# An antibody Fv against an ABM domain-containing protein

We started with an antibody Fv that sat against a mostly helical face of an ABM domain-containing protein, making contact through CDR-H2, CDR-H3 and the light-chain loops. Every structure and binding outcome here was predicted, with no affinity measurement behind it.

Target: MYLIRRTYKTKPYEAVNVAKLVKEQADMYTSIGHRSECRVYYNNGTNPGDLNRVYLEWTAEVFDNPSRDGNEIPKEIMELGAKYRPLLDTENGASNWIEFWTILD

Starting design: VH: QLQLQESGPGLVKPSETLTLTCTVSGGSVSSSGYAWVWIRQPPGKGLEWIGHIQPSGITNYNPSLKSRVTVSVDTSKNQFSLKLNSVAATDTALYYCARLVYTAKMLGFDIWGQGTLVTVSS VL: QSALTQPASVSGSPGQSITISCTGTSSDIGLYNLVSWYQQHPGKAPELMIYKVSNRPSGVSDRFSGSKSGNTASLTISGLQAEDEADYYCSSYDRNFSVVFGGGTKLTVL

Binder residues carry H: or L: for the heavy or light chain, and target residues have no prefix. Numbering runs sequentially along each chain.

In CDR-H2, H:Gln54 and H:Ser56 hydrogen-bonded to Glu24, while H:Ile58 lay along the helix bearing Glu76 and Leu80. H:Tyr102 covered Asp27 and Met28, and L:Phe97 met a hydrophobic patch of Met28, Ile32 and Pro74. This was our first baseline, the best design so far, against which a variant was judged.

## H:S56T + H:Y102R + H:T103P + L:F97A

H:Ser56 bonded to Glu24, H:Thr103 grazed Ser31, and both aromatic residues leaned on Met28. The combination was predicted to be strongly deleterious. No reliable pose emerged, perhaps because so much nonpolar contact went at once.

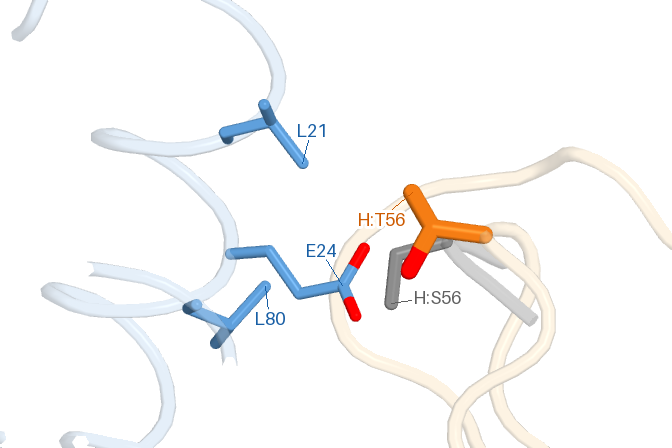
H:S56T near Leu21, Glu24 and Leu80, overlaid on the earlier pose, with the old side chain gray, the new one orange and target residues blue. Dashes in these pictures mark polar contacts in a single prediction; the text goes by what most predictions agree on, which may be fewer bonds.

## H:P55S + H:Y102F + H:L107T + L:F97A

H:Pro55 and H:Leu107 only brushed Glu24 and Ser31, respectively, whereas H:Tyr102 and L:Phe97 shared Met28. Computed binding went down sharply, and the Fv could not be placed with confidence. Keeping a ring at H:102 was not enough, which cast suspicion on the loss of L:Phe97.

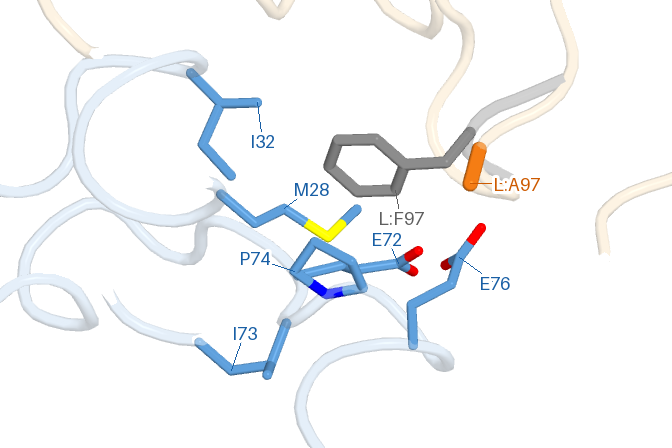
L:F97A beside Met28, Ile32 and Pro74, overlaid on the earlier pose.

## H:N60S + H:T103I + L:L34V + L:F97P

H:Asn60 hydrogen-bonded to Glu76, H:Thr103 skimmed Ser31, and L:Leu34 and L:Phe97 both rested on Ile32. This variant came out far behind in the prediction. Its placement was uncertain, but serine may have been too short for Glu76, and proline a poor substitute for a phenyl ring.

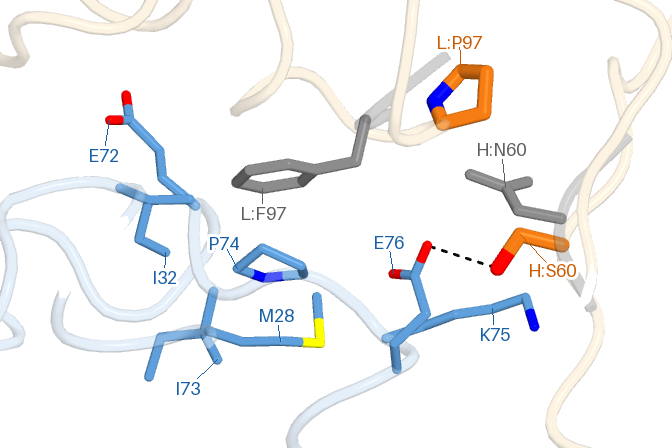
H:N60S and L:F97P with Met28, Ile32, Pro74 and Glu76.

## H:S56R + H:Y102K + L:R95N + L:F97H

H:Ser56 engaged Glu24, H:Tyr102 covered Asp27 and Met28, L:Arg95 just reached Glu72, and L:Phe97 occupied its hydrophobic patch. The replacements were expected to reduce affinity greatly. They gave no dependable pose, so adding positive charges near acidic residues apparently could not offset the other changes.

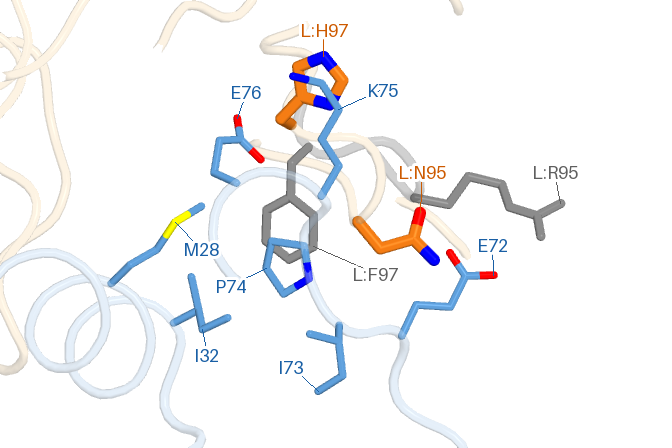
L:F97H and L:R95N near Met28, Ile32, Glu72 and Pro74, overlaid on the earlier pose.

## H:T103S + H:L107N

Both old CDR-H3 residues made only glancing contact with Ser31. The pair was predicted to be beneficial and became the baseline.

H:Ser103 now brushed Thr30 and Ser31, and H:Asn107 stayed at the edge of Ser31. Meanwhile L:Leu34 lost its packing against Ile32, and L:Lys52 against Ser31. Those contacts did not explain the gain, though more polar side chains may have suited this hydroxyl-bearing edge.

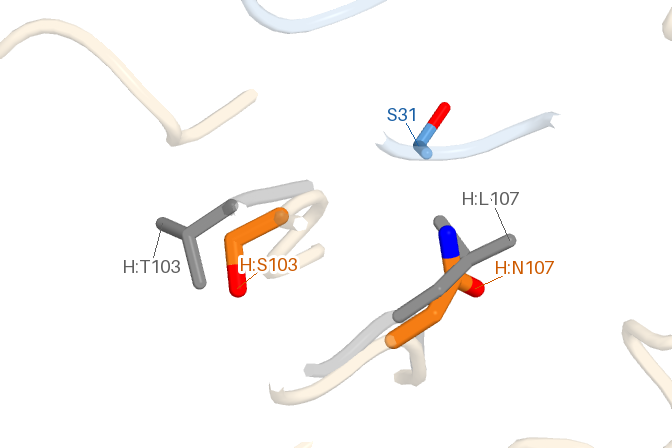
H:T103S and H:L107N beside Ser31.

## H:P55Y + H:A104S + H:K105R + L:L34N

H:Ala104 sat against Thr30 and Glu37, and L:Leu34 against Ser31. H:Pro55 lightly touched Glu24, as H:Lys105 did Glu37. Together the replacements were predicted to be severely damaging. Without a trustworthy pose, none could be singled out.

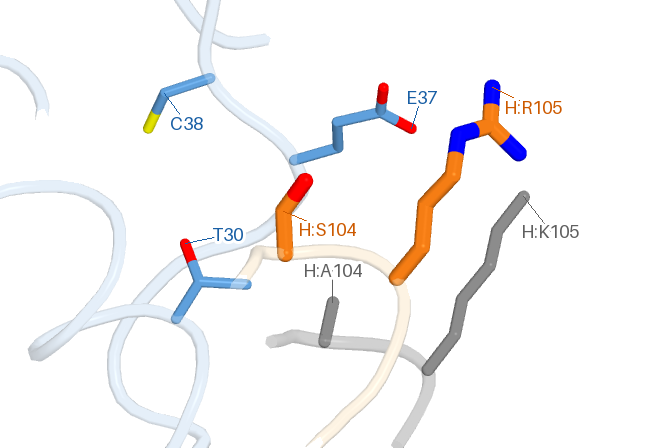
H:A104S and H:K105R with Thr30, Glu37 and Cys38.

## L:L34N + L:R95T

L:Leu34 leaned on Ser31, and L:Arg95 scarcely met Glu72. Computed binding fell steeply. L:Thr95 gained packing and a hydrogen bond with Glu72, but L:Asn34 kept only a faint contact with Ser31. A polar amide may have been unwelcome near Ile32, or the arginine's charge may have mattered. A new hydrogen bond did not guarantee a better design.

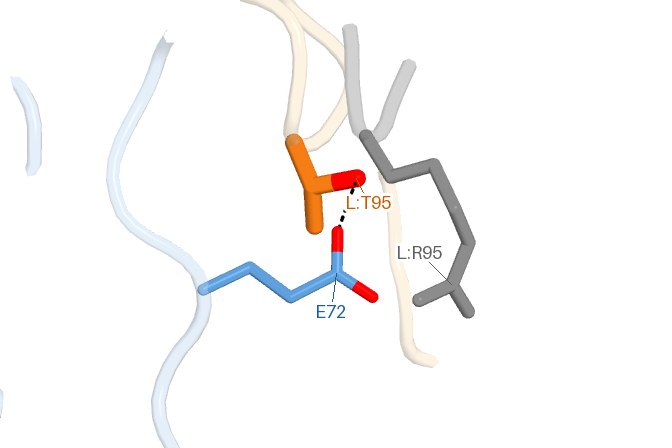
L:R95T next to Glu72.

## H:G33A + H:P55I + H:S56N + H:I58P

H:Gly33 grazed Asp27, H:Pro55 and H:Ser56 met Glu24, and H:Ile58 lay across Glu76, Glu79, Leu80 and Lys83. The prediction put this variant far behind, with no settled pose. Proline at H:58 was a plausible cause, since it removed a well-packed side chain and constrained the backbone.

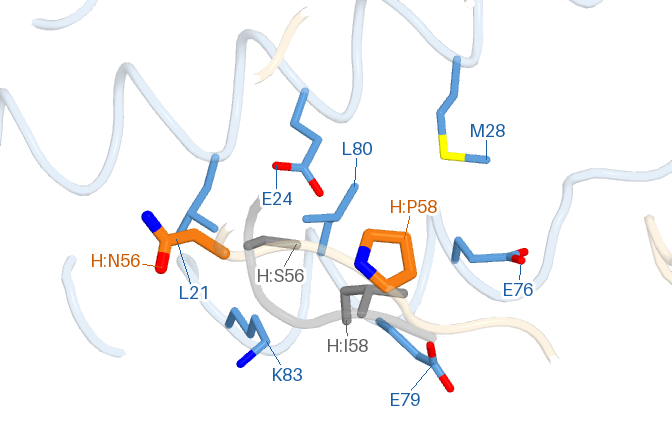
H:S56N and H:I58P near Glu24, Glu76, Leu80 and Lys83, overlaid on the earlier pose.

## H:Q54R + H:S56F + H:Y102N + L:L34A

H:Gln54 and H:Ser56 supplied the hydrogen bonds to Glu24, H:Tyr102 covered Asp27 and Met28, and L:Leu34 touched Ser31. This set was expected to enhance affinity, and all four replacements entered the baseline.

H:Arg54 lay against Met28 and formed a salt bridge with Glu76, which also gained a hydrogen bond from H:His52. H:Phe56 spread over Lys20, Leu21, Glu24 and Lys83. H:Asn102 hydrogen-bonded to Ser31, and L:Ala34 met Ile32. Charge pairing and broader packing probably outweighed the lost bonds to Glu24, although the credit belonged to the group.

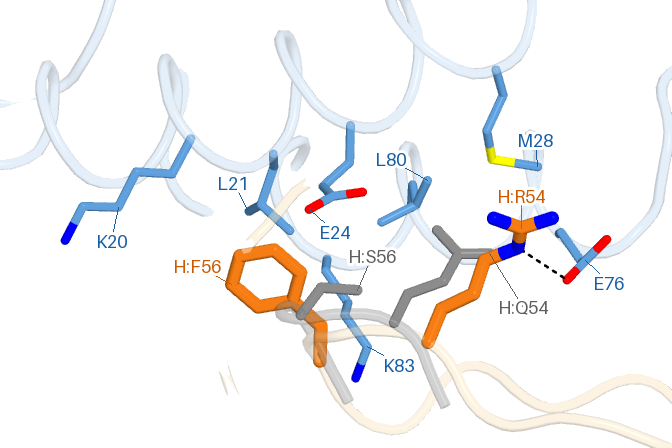
H:S56F and H:Q54R among Lys20, Leu21, Glu24, Met28, Glu76 and Lys83.

## H:N102D + L:F97Y

H:Asn102 bonded to Ser31, while L:Phe97 nestled among Met28, Ile32, Pro74 and Ile77. A large reduction in affinity was predicted.

H:Asp102 kept the bond, and L:Tyr97 added its own to Ser31 while exchanging Ile77 for Glu76. Likely costs were a negative charge near Asp27 or a hydroxyl in a hydrophobic patch, but the pair did not separate them.

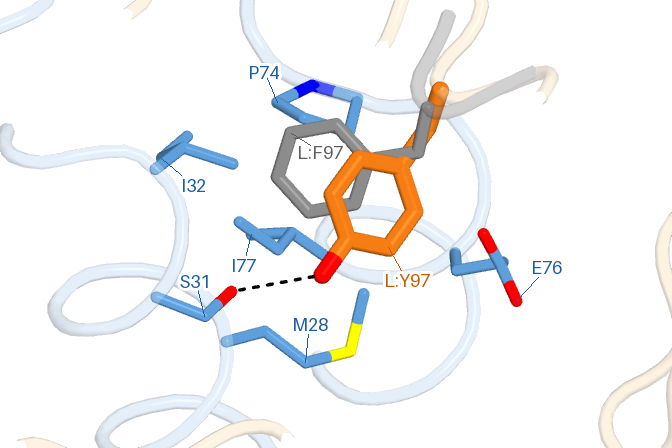
L:F97Y with Met28, Ser31, Ile32, Pro74, Glu76 and Ile77.

## H:R54Y

H:Arg54 touched Met28 and paired with Glu76. Replacing it alone was predicted to be highly deleterious, leaving no credible pose. Tyrosine could not form the salt bridge, suggesting that the remodelled interface depended on arginine's charge and reach.

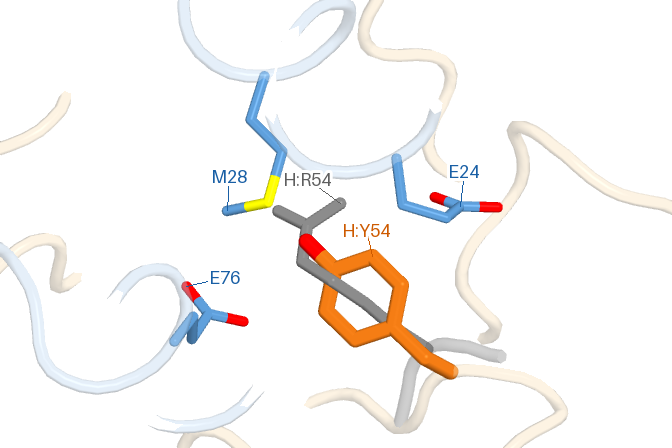
H:R54Y near Glu24, Met28 and Glu76, overlaid on the earlier pose.

## L:Y93T

L:Tyr93, in CDR-L3, rested on Ile32. The variant came out ahead in the prediction and became the baseline.

L:Thr93 kept that contact, and the differences appeared elsewhere. H:Phe56 reached Leu80, H:Asn102 shifted its packing from Ser31 to Asp27 and Met28, and H:Asn107 eased off Ser31. The smaller side chain may have let the heavy chain settle more favorably.

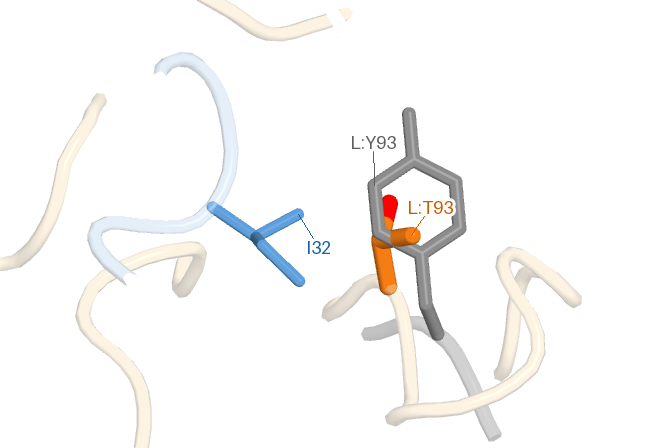
L:Y93T beside Ile32.

## H:I58N

H:Ile58 spanned Glu76, Glu79, Leu80 and Lys83. With asparagine there, computed binding went down. H:Asn58 hydrogen-bonded to Glu76 and still touched Glu79, but gave up Leu80 and Lys83. Despite its charges, this helix seemed to prefer a nonpolar partner for its leucine and the carbon stems of neighboring side chains.

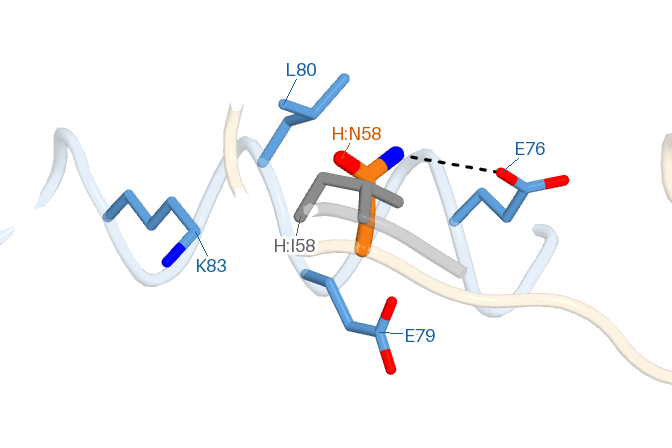
H:I58N with Glu76, Glu79, Leu80 and Lys83.

## H:A104S

H:Ala104, in CDR-H3, contacted Thr30 and Glu37. Serine was predicted to be neutral, so the baseline kept alanine. H:Ser104 packed against Glu37 alone, and its hydroxyl apparently added little.

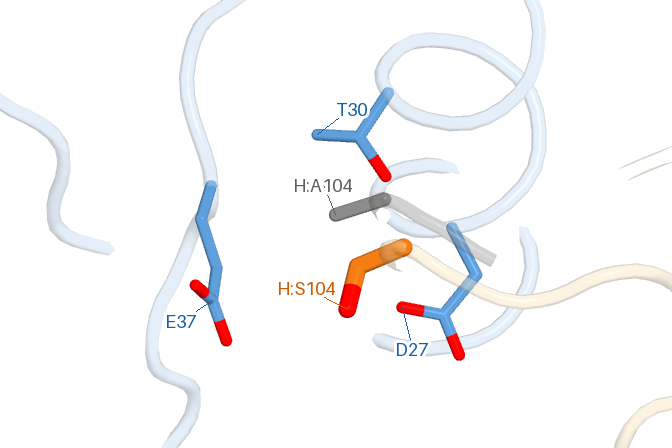
H:A104S near Asp27, Thr30 and Glu37.

## H:N102R

H:Asn102 fitted against Asp27 and Met28 while hydrogen-bonding to Ser31. Arginine was predicted to be very damaging. It merely grazed Gly33, and packing was also lost between H:Arg54 and Glu76, H:Phe56 and Leu80, and H:Ala104 and Thr30. The long, charged side chain probably could not fit without shifting the Fv.

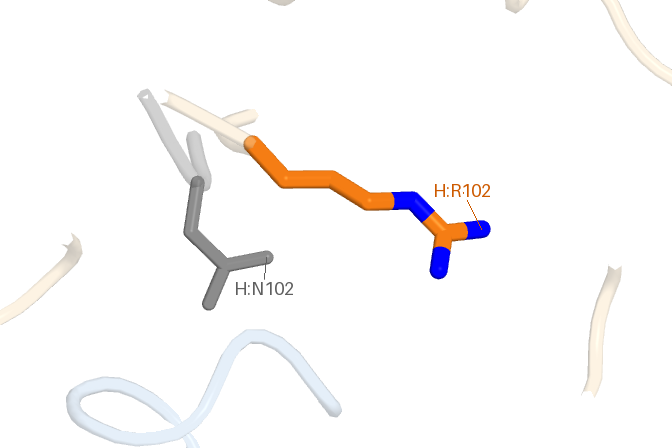
H:N102R, with the old binder overlaid on the new pose.

## The final design and what the predictions favor

The best design carried H:Q54R + H:S56F + H:Y102N + H:T103S + H:L107N + L:L34A + L:Y93T. It came out far ahead of the start in the prediction, with a confidently modelled interface.

Final design: VH: QLQLQESGPGLVKPSETLTLTCTVSGGSVSSSGYAWVWIRQPPGKGLEWIGHIRPFGITNYNPSLKSRVTVSVDTSKNQFSLKLNSVAATDTALYYCARLVNSAKMNGFDIWGQGTLVTVSS VL: QSALTQPASVSGSPGQSITISCTGTSSDIGLYNAVSWYQQHPGKAPELMIYKVSNRPSGVSDRFSGSKSGNTASLTISGLQAEDEADYYCSSTDRNFSVVFGGGTKLTVL

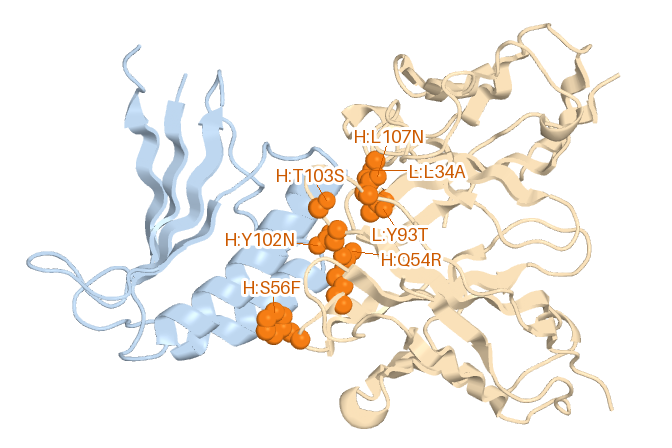
The whole final complex, with the target pale blue, the binder pale orange and side chains that differ from the start as orange spheres.

In CDR-H2, the predictions favored arginine at H:54 to pair with Glu76, supported by hydrogen bonds from H:His52 and H:Asn60. They also favored nonpolar cover for Leu21, Leu80 and Lys83, supplied by H:Phe56 and H:Ile58.

Around Ser31 and Ile32, they favored compact, uncharged residues: asparagine at H:102 and H:107, alanine at L:34 and threonine at L:93. Of these, only the threonine was introduced alone. L:Phe97 covered the adjoining hydrophobic patch, and every variant replacing it fell far behind, though always with other changes present. H:104 accepted alanine or serine.

The predictions argued against tyrosine at H:54, asparagine at H:58 and arginine at H:102. With less certainty, they also disfavored aspartate at H:102, proline at H:58 and asparagine at L:34. On this surface, an extra hydrogen bond was generally a poor predicted trade for established nonpolar packing.